# Designing a minibinder against a Nocardia ImmA/IrrE family metallo-endopeptidase

The target is an ImmA/IrrE family metallo-endopeptidase from Nocardia, possibly one domain of it: MSEPLGYDACEHAVDLGIHVRTVPSVEPIVVWVPDIRSVIVQAELPPAEHNEAVAHGVAHAILERSWMVRRARMGRLPRIRVELAVHDLVVRRLIPVENLQEAVARFDSIELCAARLGVSVSILTHRLLNLKLSERRLIPPSRLDRLSWAGTETLPSGITCVWVEAPPASPFPWPAFRR

The starting design is a 75-residue minibinder: NQDPISPAEAREFYRFMRRFFLRYRRYFSEAEKRLSRRLRREQKEGIDAGDDAQLERVFAEFIYLLVRIQHKVHA

Every structure and outcome here comes from computation, with nothing measured in an assay.

## Around target R21 and R79

Round 1 makes the binder substitution E9I, and predicted affinity is lower. In the starting design, E9 on helix 1 forms a salt bridge with target R21. The variant cannot be placed reliably on the target, so its contacts are unknown, but removing the carboxylate may leave that arginine without an acidic partner.

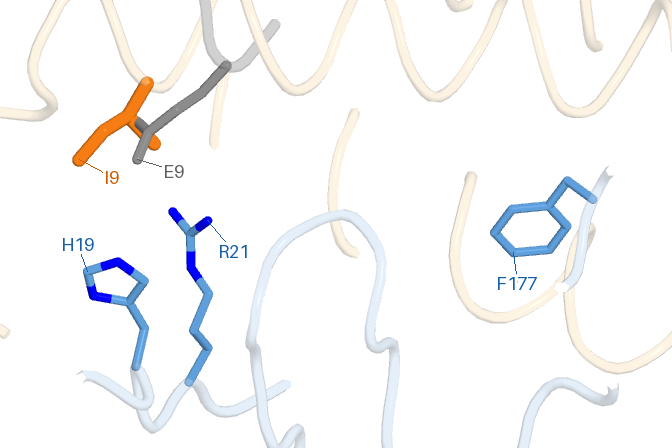
E9I beside target H19, R21 and F177, with the old side chain gray, the new one orange and target residues blue. Here and below, any dashes link polar atoms that lie close in one sampled model; only those that persist from model to model count as bonds in the text.

Round 2 combines E9Q with F20R and is predicted to bind far more weakly, so the starting design remains the running best. No dependable pose emerges. Glutamine lacks the charge that pairs with target R21, while arginine brings charge to where F20, also on helix 1, rests against target V164. Either change could contribute.

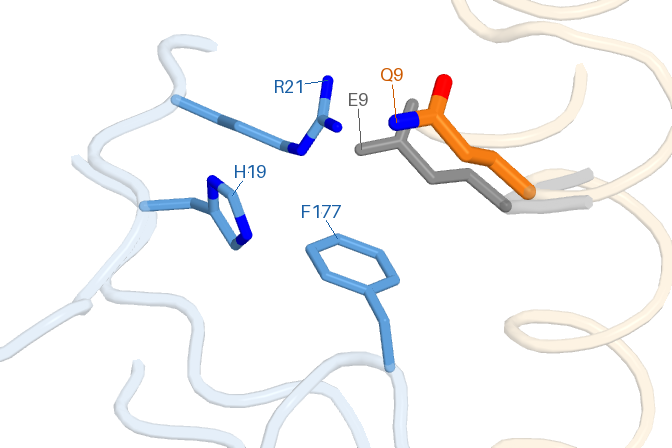
E9Q near target H19, R21 and F177, with the variant laid onto the earlier design's pose.

Round 3 tries I5E, which is predicted to boost binding. I5, in the loop before helix 1, only grazes target R21, whereas E5 lies against it and forms a salt bridge. Binder E9 loses its own bridge, so the arginine changes partners, perhaps because the loop offers a better approach. I5E is carried forward.

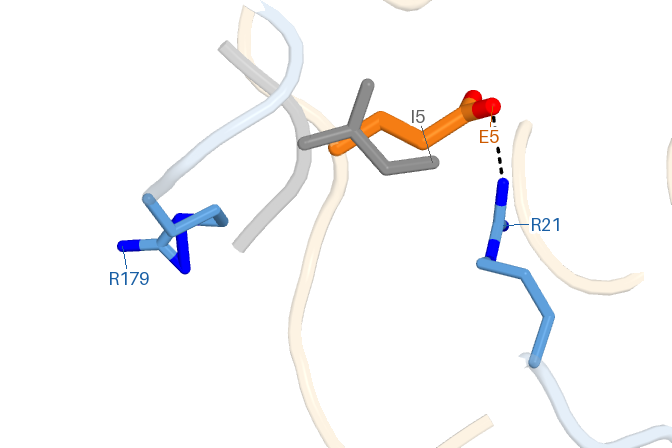
I5E with target R21 and R179.

Round 4 pairs E9Q with H74R for a predicted gain. Position 9 is now peripheral: E9 brushes target R179, and Q9 brushes target H19. On helix 3, H74 packs against and hydrogen-bonds to target R79, while R74 instead bonds to the backbone of target W163. Binder Y64 also gains a hydrogen bond to the backbone of target P24. These bonds may outweigh repulsion between R74 and nearby target R79, though neither substitution is tested alone. Both join the running best.

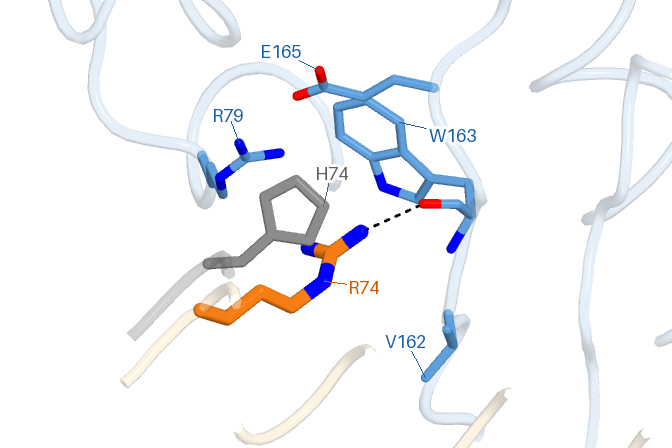
H74R among target R79, V162, W163 and E165.

## The binder's opening loop and the target's strands

In round 5, E5W and Y24I bring a large predicted loss. Tryptophan cannot reproduce the salt bridge from E5 to target R21, and Y24 on helix 1 has only glancing contact with target V164 and E165. The bridge looks like the greater sacrifice, but the variant has no trustworthy pose and the two effects cannot be separated.

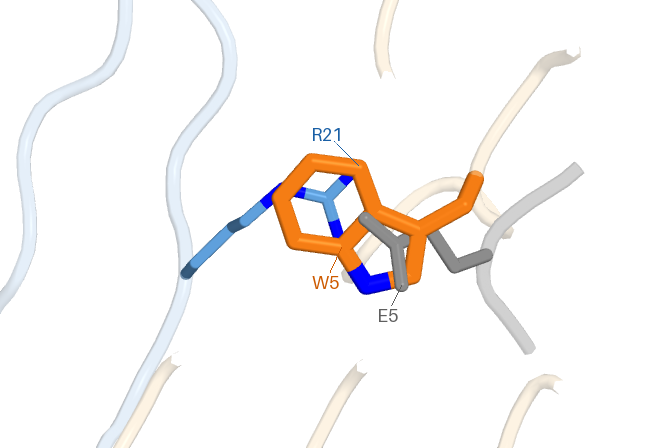
E5W next to target R21.

With Q2H and F16H, round 6 is predicted to bind much worse. In the running best, loop residue Q2 leans on target R21 and hydrogen-bonds to target T22, including its backbone. F16 on helix 1 covers target V33, D35 and I36. Where the histidines settle is uncertain, but one may miss glutamine's bonding geometry and the other may be too polar for that patch.

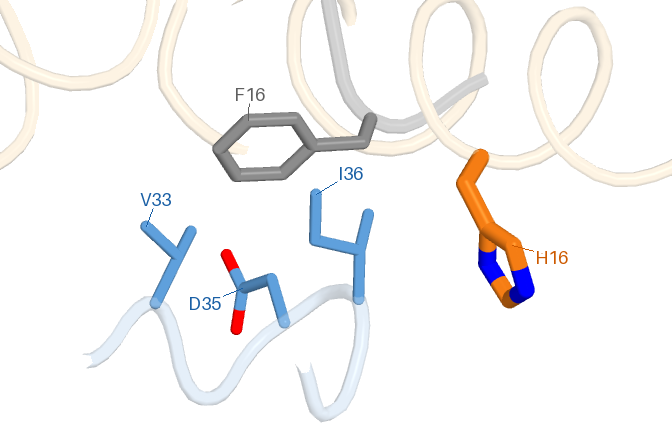
F16H with target V33, D35 and I36.

Round 7 introduces E5D and L66F, and predicted affinity is much lower. The shorter D5 keeps the salt bridge to target R21 but loses the packing. On helix 3, L66 contacts target V164, whereas F66 meets target V33. The binder shifts, and its R23 loses a hydrogen bond to the backbone of target E165. Preserving charge and hydrophobicity seems insufficient when reach and shape change.

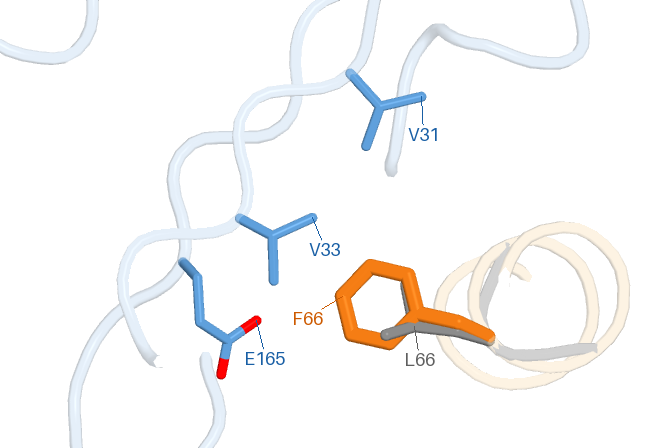
L66F near target V31, V33 and E165, with the old binder laid onto the new pose.

E12W and Y64V, in round 8, are predicted to diminish binding sharply. On helix 1, W12 retains the contact E12 makes with target I36 and adds target D35. On helix 3, Y64 lies against target V23 and V26 and bonds to the backbone of target P24, but V64 makes no lasting contact. Binder R19 and R23 also lose their links to target D35 and E165, respectively. The added packing apparently cannot repay these losses.

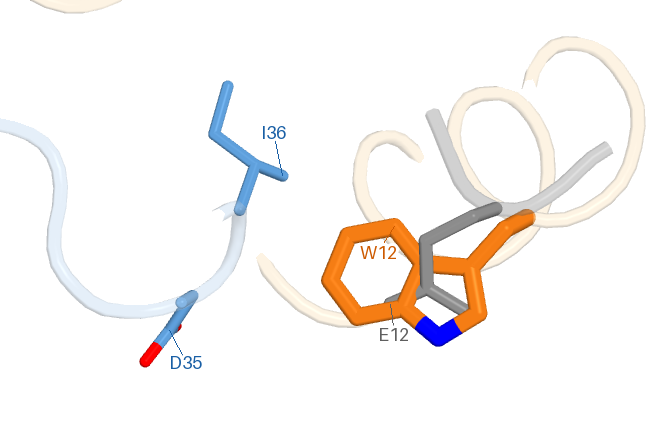
E12W beside target D35 and I36.

Round 9 tests F20M with F59W, and the predicted loss is large. F20 sits on target V164, and F59 on helix 3 nestles against target R21, V23 and I40. The variant's placement is unresolved. Both replacements are hydrophobic, so methionine's flexibility or tryptophan's bulk may be the difficulty.

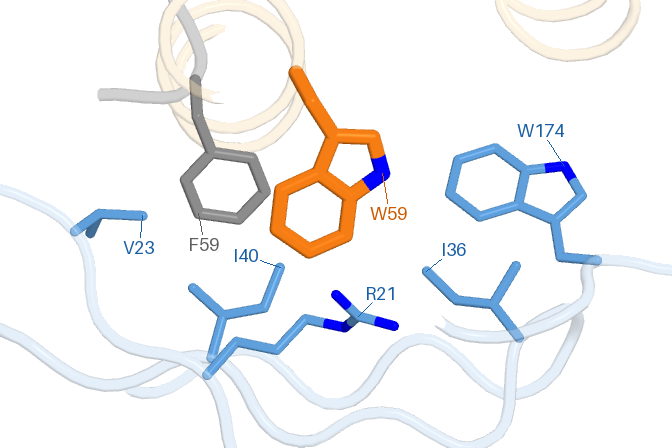
F59W among target R21, V23, I36, I40 and W174.

## Target I36 and the stretch around target W163

Round 10 puts A60Y and R74L on helix 3 and is predicted to bind far more weakly. The small A60 fits against target V23, where tyrosine may be crowded, and leucine's side chain cannot replace the hydrogen bond from R74 to target W163. Without a reliable pose, both explanations remain guesses.

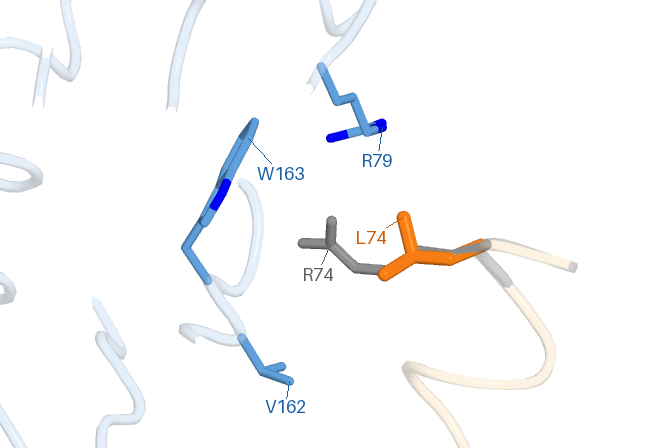
R74L near target R79, V162 and W163, with the variant laid onto the earlier design's pose.

For F13D and F16L in round 11, predicted affinity is far lower. Both helix 1 phenylalanines touch target I36, and F16 extends to target V33 and D35. The new contacts cannot be read, but aspartate would put a negative charge by a hydrophobic side chain and near target D35, while leucine offers less surface than a ring.

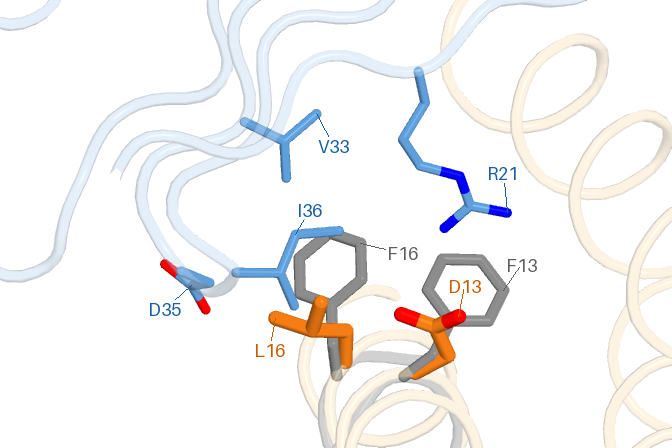
F16L and F13D near target R21, V33, D35 and I36, with the variant laid onto the earlier design's pose.

Round 12 makes L66K and R74K, a pair predicted to bind much worse. No convincing complex results. Lysine at 66 would bring charge to the nonpolar contact with target V164. At 74 it preserves the charge but lacks arginine's reach and branched hydrogen-bonding group, which may matter at the backbone of target W163.

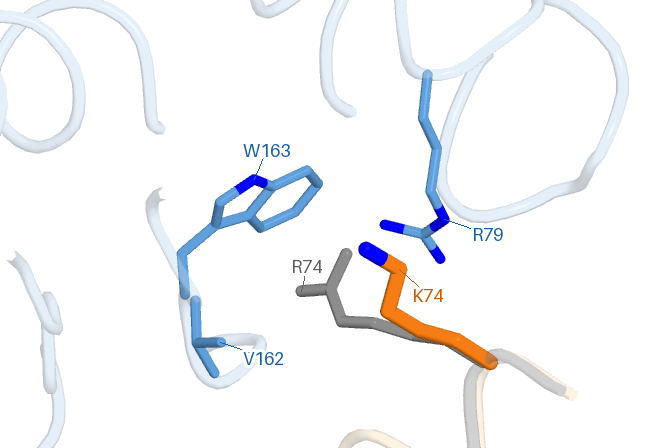
R74K near target R79, V162 and W163, with the variant laid onto the earlier design's pose.

Round 13 tries R23N alone and gives a predicted loss. R23 on helix 1 hydrogen-bonds to the backbone of target E165, whereas N23 rests against target P167. Asparagine can also donate hydrogen bonds, so its shorter reach is a plausible cause.

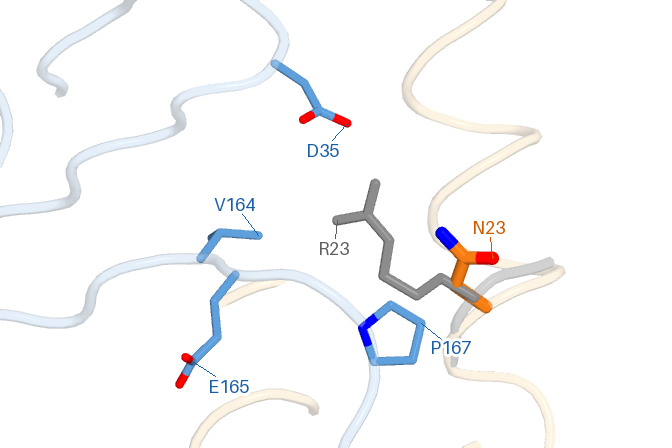
R23N with target D35, V164, E165 and P167.

In round 14, E12F with F13L is predicted to diminish binding greatly. E12 and F13 both contact target I36 in the running best, and the variant cannot be positioned with confidence. A ring at 12 apparently does not stand in for one at 13, although the contacts do not reveal which substitution does the harm.

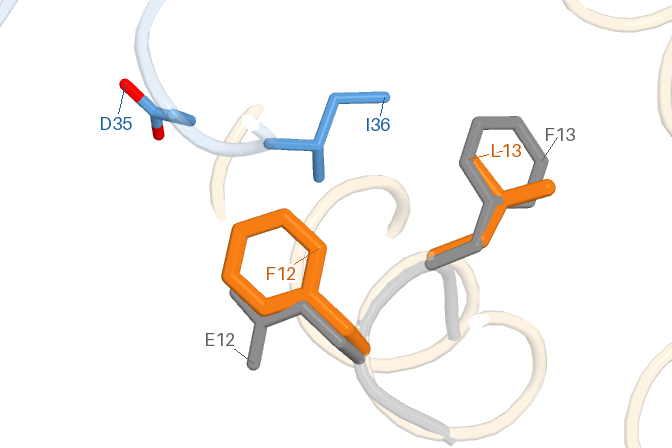
E12F and F13L near target D35 and I36, with the variant laid onto the earlier design's pose.

## The target's arginines and their neighbours

Round 15 combines F20L and Q70E, with much lower predicted affinity. L20 fails to hold the contact F20 makes with target V164. On helix 3, Q70 lies against target V162 and V164, while E70 forms a salt bridge with target R79. As the binder moves, its Q9 bonds to target H19 and its R74 packs against target R79, but its R23 lets go of target E165. The new contacts seem a poor trade for those around target V164.

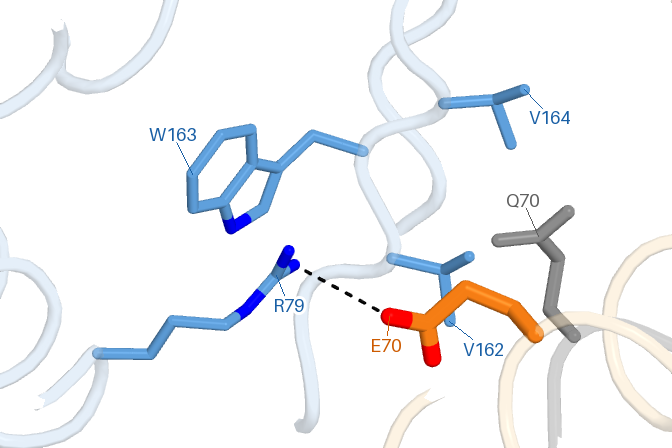
Q70E among target R79, V162, W163 and V164.

F59E and R74M give a large predicted loss in round 16. E59 forms a salt bridge with target R21, replacing the ring's packing against target R21, V23 and I40. M74 only skims target I29 and V162, without the bond to target W163. In the shifted pose, binder I63 moves from target V23 to R21, and binder V67 picks up target V23. Binder E5 loses its bridge and Y64 its backbone bond, so the design appears to give up packing merely to swap one salt bridge for another.

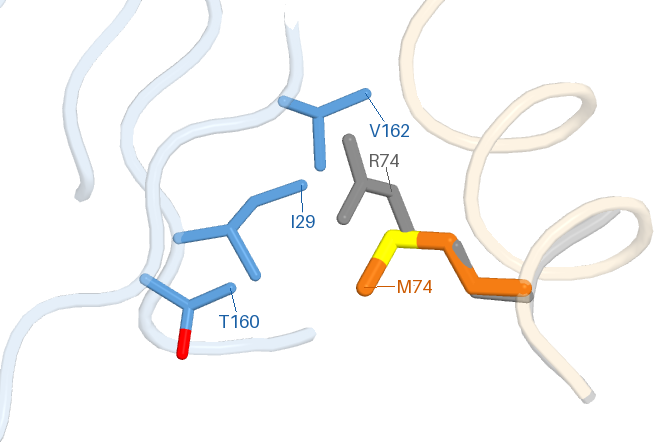
R74M near target I29, T160 and V162, with the old binder laid onto the new pose.

Round 17 applies E5I and Q9F to the running best, still the round 4 design, and is predicted to bind more tightly. I5 keeps the packing against target R21 without the salt bridge. Binder E56 on helix 3 now supplies that bridge, and the backbone of binder D3 bonds to the same arginine. Where Q9 hardly reaches target H19, F9 packs against both H19 and I36 of the target, although binder I63 loses target V23. The pair plausibly helps by adding packing while target R21 stays paired, and both substitutions are kept.

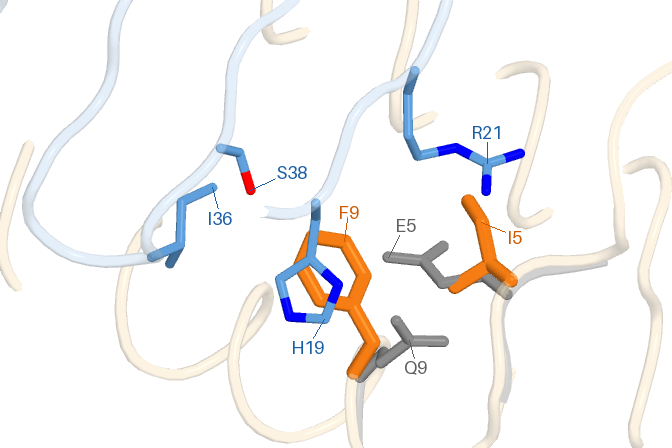
Q9F and E5I with target H19, R21, I36 and S38.

## The interface as a whole

The round 17 design is the overall best and is predicted to bind far better than the start. With position 5 back to isoleucine, it differs only by E9F and H74R: NQDPISPAFAREFYRFMRRFFLRYRRYFSEAEKRLSRRLRREQKEGIDAGDDAQLERVFAEFIYLLVRIQHKVRA

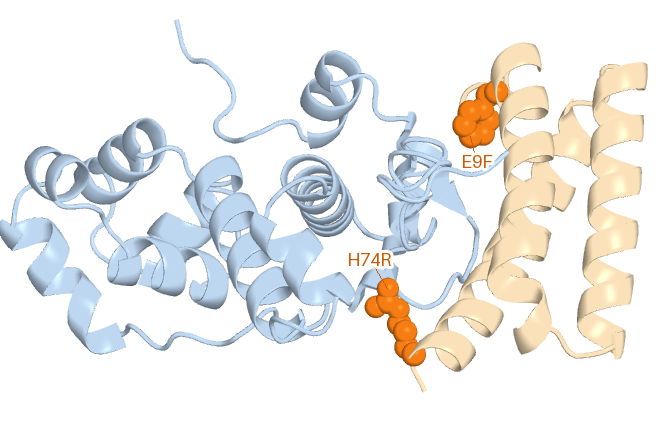
The whole final complex, with the target pale blue, the binder pale orange and side chains that differ from the start as orange spheres.

The predictions favor hydrophobic packing across the target's strands. Binder F9, F13 and F16 gather around target I36, binder F59 and Y64 cover target V23, and binder L66 and Q70 meet target V164. They also favor an acidic partner for target R21, which can come from different binder positions, and side chains that reach the target's backbone: Q2 to target T22, R23 to target E165, Y64 to target P24 and R74 to target W163.

The predictions argue against shortening binder R23, replacing the rings at binder positions 13, 16, 20, 59 and 64, or trading packing for a salt bridge. Of these, only R23 is tested alone, so the other cautions rest on paired substitutions. The favored binder keeps its nonpolar contacts closely fitted and adds charged partners where they leave that fit undisturbed.